Engineer: How does the starting design, a 72-residue minibinder, sit on this response regulator from Bradyrhizobium?

Target: MMTQASMSESHELADPTDRSPDDKVAPAADEPNDHVDQSRAVLIVEDDFLIAMQAEAALLDAGFRVTGIATTAEEALTMAREQKPALAIMDIRLAGRRDGVEAAGDLFRELGLRCVFATAHDDLLTRTRAEPFAPLGWLSKPYTMASLTSVVRAALTRPA

Starting design: MSRFERVLDLVARIMGFSEKEKERFARIVSEFLRKRPGESDEYLERLLRRVKESVEKSPVRKVRRALRYLSQ

Structure prediction before any mutation:
Amino acid sequence: MMTQASMSESHELADPTDRSPDDKVAPAADEPNDHVDQSRAVLIVEDDFLIAMQAEAALLDAGFRVTGIATTAEEALTMAREQKPALAIMDIRLAGRRDGVEAAGDLFRELGLRCVFATAHDDLLTRTRAEPFAPLGWLSKPYTMASLTSVVRAALTRPA
Amino acid sequence: MSRFERVLDLVARIMGFSEKEKERFARIVSEFLRKRPGESDEYLERLLRRVKESVEKSPVRKVRRALRYLSQ
């Protein structure tokens, strides 16, 4: 298990900890309207209770904000409308009738929101189905919390 | 048995966790809160809210909840 200090080496900000990352990175400290820090906000879309808990904990430990945990495509869209996360972590299998690719399509078409997908190894059909929705990255299940954090960090620092 | 441990045990029973899942659950919560000692009440509130939502979405878990009300 990694120590708290190793996670704080990141050059990321928007951490709600006792560190003052916004003072260091963005000296334009008055109320900049385009600098509201949704750039670190992540929606988790995952119907397995324990996987979602671990993912939330890992993202919070890495200095990201978690806007919520959705278990269905409908919940994901509702939460994304309200919270406007920077990306969603999208499991392909979800509760309800619609899967993660369908959910990602709704998010992309309605909100321009892109996803990091979690799927089984060698799932070419799913990758092909998701391609029109501009995936930010892929996690092969089972994934580690380190790989989740790494993929999310890469996705959030990538130019649109 | 602490209140914290009783809450975790109750959640595991409601969610129908296996023994392995219960152990994993306890480790996740304990590790998270060890790093955040002032956040346990807020975290438990969020956890219980998620448990309630999970029960409402699962037919099996809905039946478990209803049976507990009837057995009171």

Analyst: Every structure and outcome here is a prediction, with no binding measurement behind it. The binder covers a greasy stretch of target helix. Its Met15, Phe17, Phe25, Leu47 and Val51 gather around the target's Phe49, Leu50 and Met53, while its Phe32 lies against Ala57 and Leu60. Salt bridges line the edges: binder Lys35 and Arg36 to Asp61, Arg46 to Glu56, and Lys57 to Glu75.

Engineer: Would the V51Y mutant be a stronger or a weaker candidate for binding?

Analyst: Much weaker, the predictions suggest. Val51, in the binder's third helix, rests against the target's Phe49, and with tyrosine there no reliable bound arrangement emerges. The large ring probably lacks room.

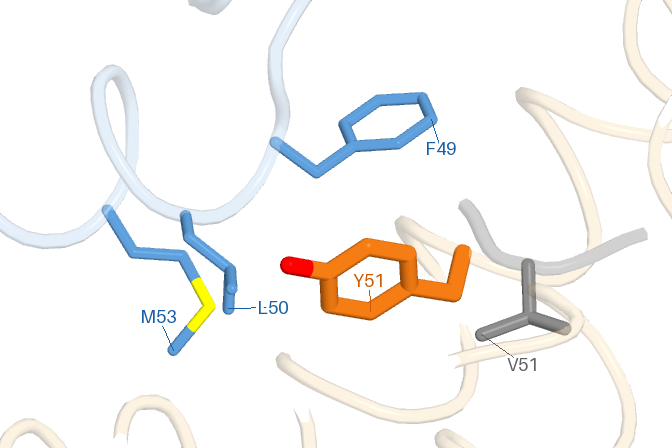
V51Y beside target Phe49, Leu50 and Met53, with the old side chain gray, the new one orange and target residues blue. Dashes in these pictures mark polar contacts in a single prediction; the text goes by what most predictions agree on, which may be fewer bonds.

Engineer: Could R46Q weaken the interaction?

Analyst: Yes, it is predicted to weaken it greatly. Arg46, in the same helix, pairs with the target's Glu56. Neutral glutamine keeps no lasting contact and the binder moves, so the charge or reach of arginine seems to matter.

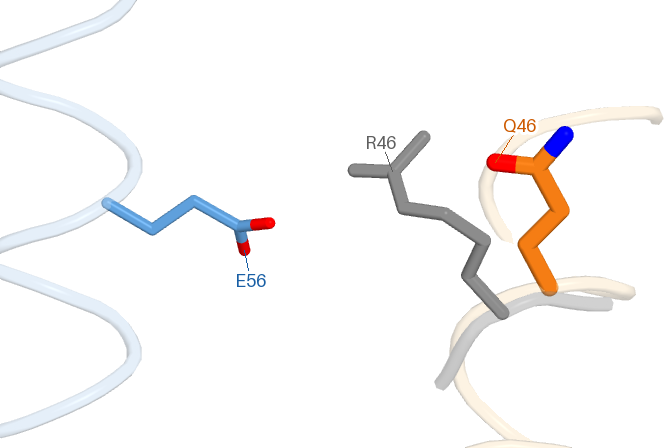
R46Q with target Glu56.

Engineer: Can Y43L be regarded as beneficial for engaging the target?

Analyst: No, it is computed to be very detrimental. The binder's Tyr43 only grazes the target's Met53, yet the leucine mutant cannot be placed with confidence. So light a contact hardly explains that; perhaps the ring supports the binder's own fold.

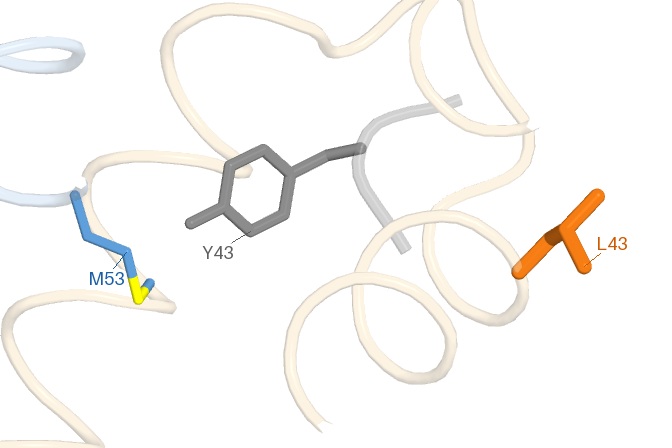
Y43L overlaid on the earlier design's pose, near target Met53.

Engineer: Briefly: K52R+E53R and binding?

Analyst: A predicted improvement, so this becomes the working design. Neither third-helix position holds the target before or after, though the binder repositions. The contacts leave the gain unexplained, but added positive charge may suit this acidic target.

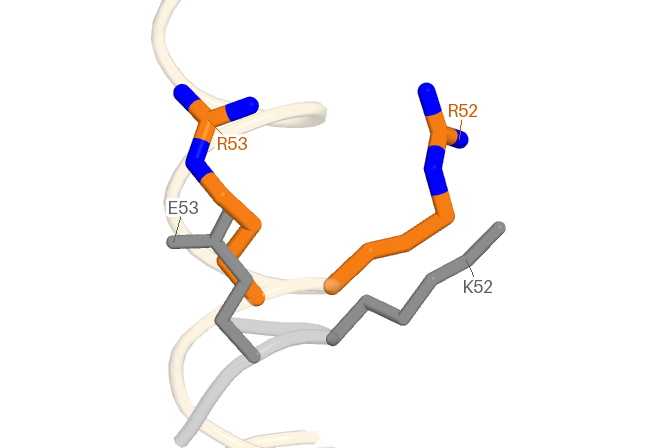
K52R+E53R, with no target residue close enough to be drawn.

Engineer: Would adding S58H make a stronger or a weaker candidate?

Analyst: Weaker, going by the prediction. Ser58, in a binder loop, has no regular partner, whereas histidine hydrogen-bonds to the target's Thr71 and touches Ala95. New contacts do not guarantee a better design, and these don't account for the decline.

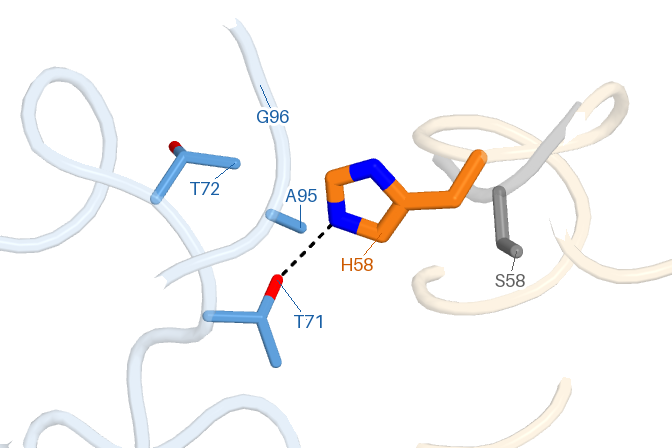
S58H with target Thr71, Thr72, Ala95 and Gly96.

Engineer: Could R24T+F32R+R50Q weaken the interaction?

Analyst: Yes, severely, as modelled. In the binder's second helix, Arg24 touches the target's Leu50 and hydrogen-bonds to Gln54, and Phe32 covers Ala57 and Leu60. In its third, Arg50 lies along Phe49 and Ile69 and pairs with Glu56. All the replacements make only glancing contact, and the shifted binder loses its Arg36 bridge to Asp61. A charge on a greasy patch is a plausible cost, but the blame cannot be divided.

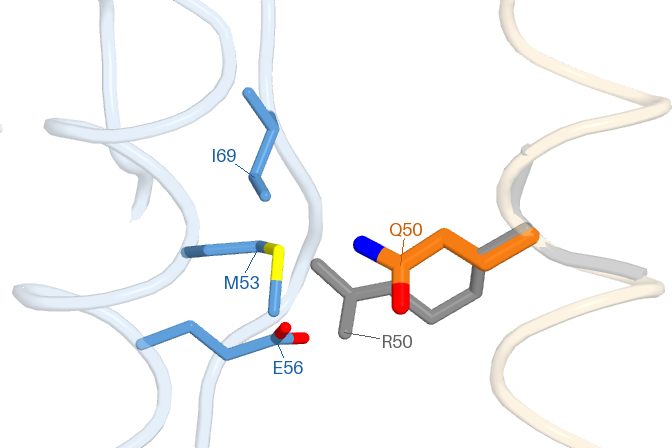
R50Q near target Met53, Glu56 and Ile69, with the old binder overlaid on the new pose.

Engineer: Can R24A+V29L+E42I be considered beneficial?

Analyst: No, it is predicted to do serious harm, leaving no dependable pose. Alanine cannot reproduce the hold of binder Arg24 on the target's Leu50 and Gln54. Leucine adds bulk where Val29 just brushes Met53, and the binder's Glu42 has no stable target partner to lose. Any of these swaps could contribute.

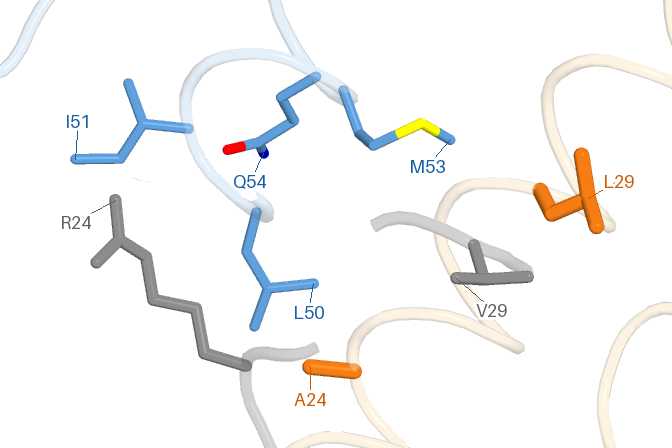
R24A and V29L near target Leu50, Ile51, Met53 and Gln54.

Engineer: In short, M15S+R36Q and binding?

Analyst: A large predicted impairment, with no trustworthy placement. Met15, in the binder's first helix, leans on the target's Phe49, and Arg36, in a loop, pairs with Asp61. Small, polar serine and neutral glutamine presumably weaken both anchors, though their separate effects are unknown.

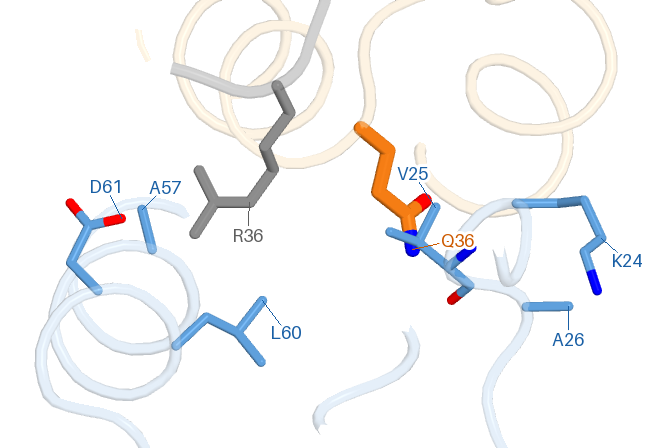
R36Q overlaid on the earlier design's pose, with target residues including Ala57, Leu60 and Asp61.

Engineer: Would the F25L+V51T+Y69Q mutant be stronger or weaker?

Analyst: Stronger, it seems from the modelling, and all three swaps enter the working design. Binder Leu25 keeps the phenylalanine's contacts with the target's Leu50 and Met53, while Thr51 only skims Phe49. Position 69, in the binder's fourth helix, stays clear of the target. The pose changes, so smaller side chains may allow a better seating, but no single swap earns the credit.

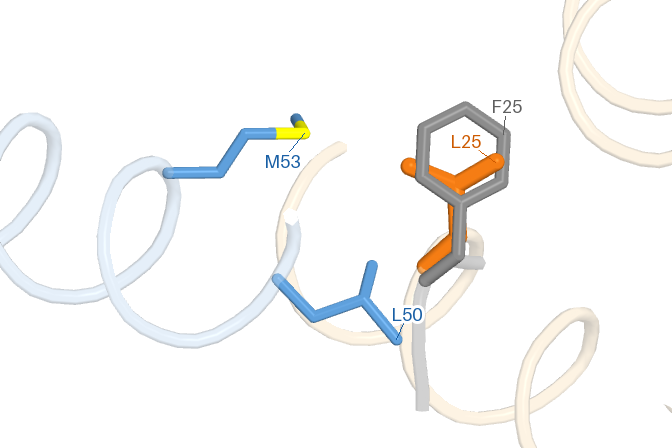
F25L with target Leu50 and Met53, the old binder overlaid on the new pose.

Engineer: Could L47V+R50Q weaken the interaction?

Analyst: Unlikely; it is predicted to strengthen it, and both swaps carry forward. Binder Leu47 touches the target's Phe49 and Met53, while valine keeps only Met53. Gln50 gives up the Glu56 bridge but lies against Phe49, Met53 and Ile69. As the binder resettles, its Arg46 regains Glu56 and its Arg53 pairs with Glu75, although its Leu25 and Ile28 leave Met53. Those salt bridges may outweigh the losses.

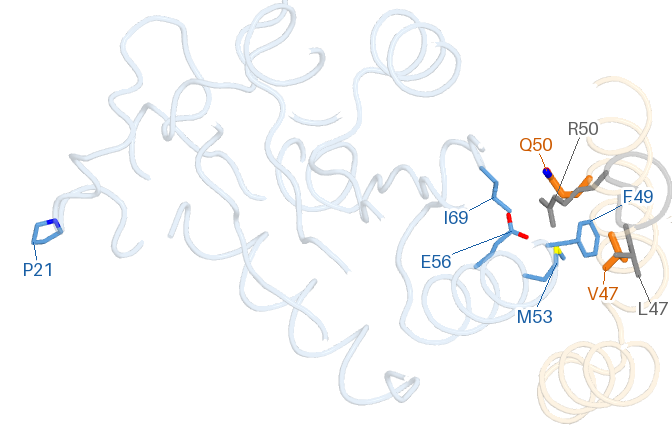
L47V+R50Q with target Pro21, Phe49, Met53, Glu56 and Ile69.

Engineer: Can the reversal Q50R be regarded as beneficial?

Analyst: Yes, the prediction favors it, and it joins the working design. Arginine keeps glutamine's contacts with the target's Phe49, Met53 and Ile69 and restores the Glu56 bridge, its long stem and charged tip apparently suiting both surfaces. With a shift in pose, binder Phe32 reaches Asp61 and Lys57 hydrogen-bonds to the Ile69 backbone, while Val11 leaves Phe49. The net change over these two mutants is L47V alone, so valine accounts for the preceding gain.

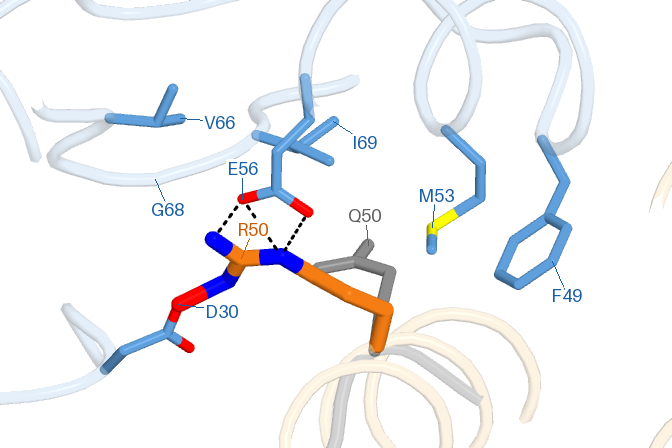
Q50R with target residues including Phe49, Met53, Glu56 and Ile69, the old binder overlaid on the new pose.

Engineer: Briefly: D9A+R24T+R50Q and binding?

Analyst: Expected to impair it. The binder's position 9, in its first helix, holds nothing on the target either way, and Thr24 still touches Leu50. Gln50 forfeits the Glu56 bridge, and in the altered pose binder Lys57 loses the Ile69 backbone while Val11 returns to Phe49. That fits the preference for Arg50, though the other swaps may contribute.

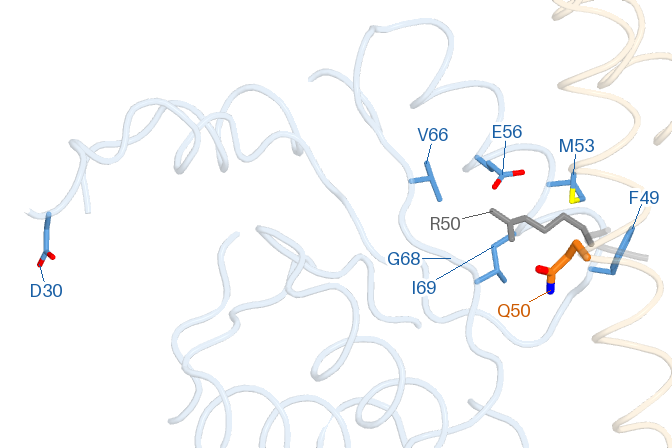
R50Q with target residues including Phe49, Met53, Glu56 and Ile69.

Engineer: Would M1P+R36E+R50Q make a stronger or a weaker candidate?

Analyst: Far weaker by prediction, and no convincing complex forms. The binder's Met1 has no lasting target contact, but its Arg36 pairs with Asp61 and hydrogen-bonds to the backbone of Leu60 and Asp61. Glutamate there would probably repel Asp61, while glutamine at 50 cannot form a salt bridge with Glu56. The effects may compound.

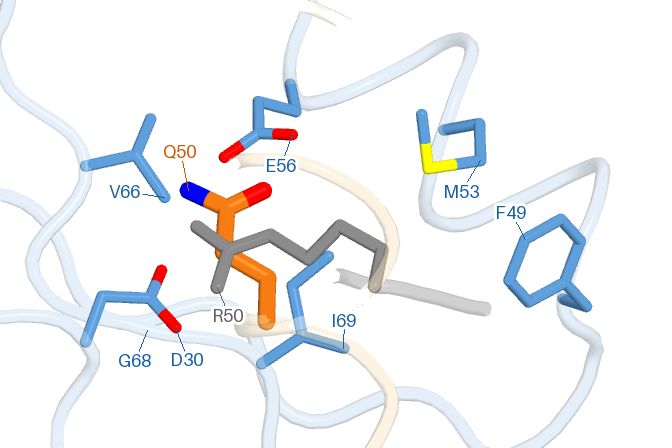
R50Q overlaid on the earlier design's pose, with target residues including Phe49, Met53, Glu56 and Ile69.

Engineer: Could R24T+S54T weaken the interaction?

Analyst: Yes, the modelling says it likely does. Binder Thr24 keeps the target's Leu50, but Thr54, in the third helix, only brushes the Phe49 that serine rests against. The binder shifts, bringing its Leu25 and Ile28 onto Met53. In exchange, its Arg36 loses the Asp61 backbone, Arg46 loses Leu60, and Arg53 loses Glu75, which looks like a poor trade.

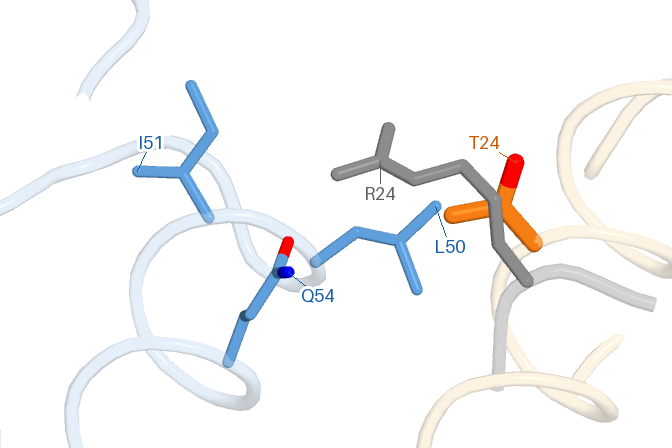
R24T with target Leu50, Ile51 and Gln54.

Engineer: Can S54T alone be considered beneficial?

Analyst: No, it is predicted to be detrimental. Threonine still meets the target's Phe49, but the pose moves. Binder Arg24 gains a hydrogen bond to Gln54 and Leu25 gains Met53, while Phe32 and Arg36 loosen their hold on Asp61 and Arg46 leaves Leu60. The extra methyl group may nudge the binder away from that end of the site in both Thr54 mutants.

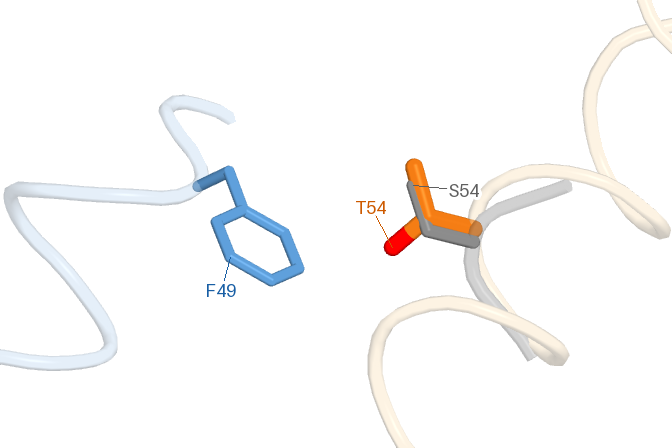
S54T with target Phe49, the old binder overlaid on the new pose.

Engineer: In short, R24T+I28V+R50Q and binding?

Analyst: Sharply impaired, in the prediction. Binder Thr24 leaves the target's Leu50 and merely grazes Gln54, Val28 keeps isoleucine's contact with Gln54, and Gln50 drops the Glu56 bridge. In the new pose, binder Val11 and Thr51 reach Phe49 and Arg53 bonds to the Ile69 backbone, but Phe32 and Arg36 let go of Asp61, salt bridge included. Losing the bridges to both acids probably outweighs those gains.

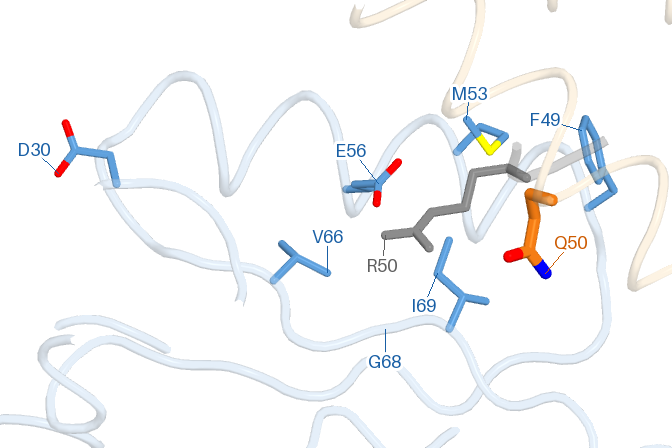
R50Q with target residues including Phe49, Met53, Glu56 and Ile69.

Engineer: Which design comes out best overall?

Analyst: The working design reached with Q50R, which differs from the start by F25L+L47V+V51T+K52R+E53R+Y69Q. It is predicted to bind far better, and its interface is modelled with confidence.

Final design: MSRFERVLDLVARIMGFSEKEKERLARIVSEFLRKRPGESDEYLERVLRRTRRSVEKSPVRKVRRALRQLSQ

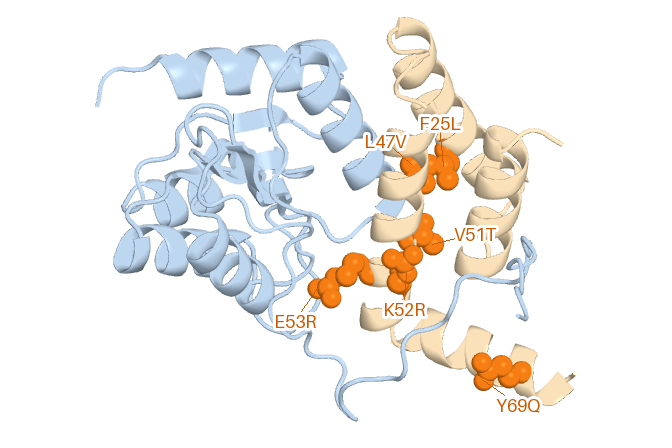
The whole final complex, with the target pale blue, the binder pale orange and side chains that differ from the start as orange spheres.

Engineer: What does this target want from a binder?

Analyst: The predictions favor a snug hydrophobic center edged with positive charge. Binder Met15, Phe17, Leu25 and Val47 cover the target's Phe49, Leu50 and Met53, and Phe32 covers Ala57 and Leu60. Compact side chains suit the middle: valine over leucine at binder position 47, and serine over threonine at 54. Around it, binder Arg46 and Arg50 meet Glu56, Lys35 and Arg36 meet Asp61, and Arg53 and Lys57 meet Glu75, with the clearest support for arginine at 46 and 50.

The predictions argue against neutralizing those two, and against tyrosine at binder position 51, leucine in place of Tyr43 or histidine at 58. Every mutant replacing binder Met15, Arg24, Phe32 or Arg36 also fares worse, though always alongside other swaps, so the case for keeping those is less direct.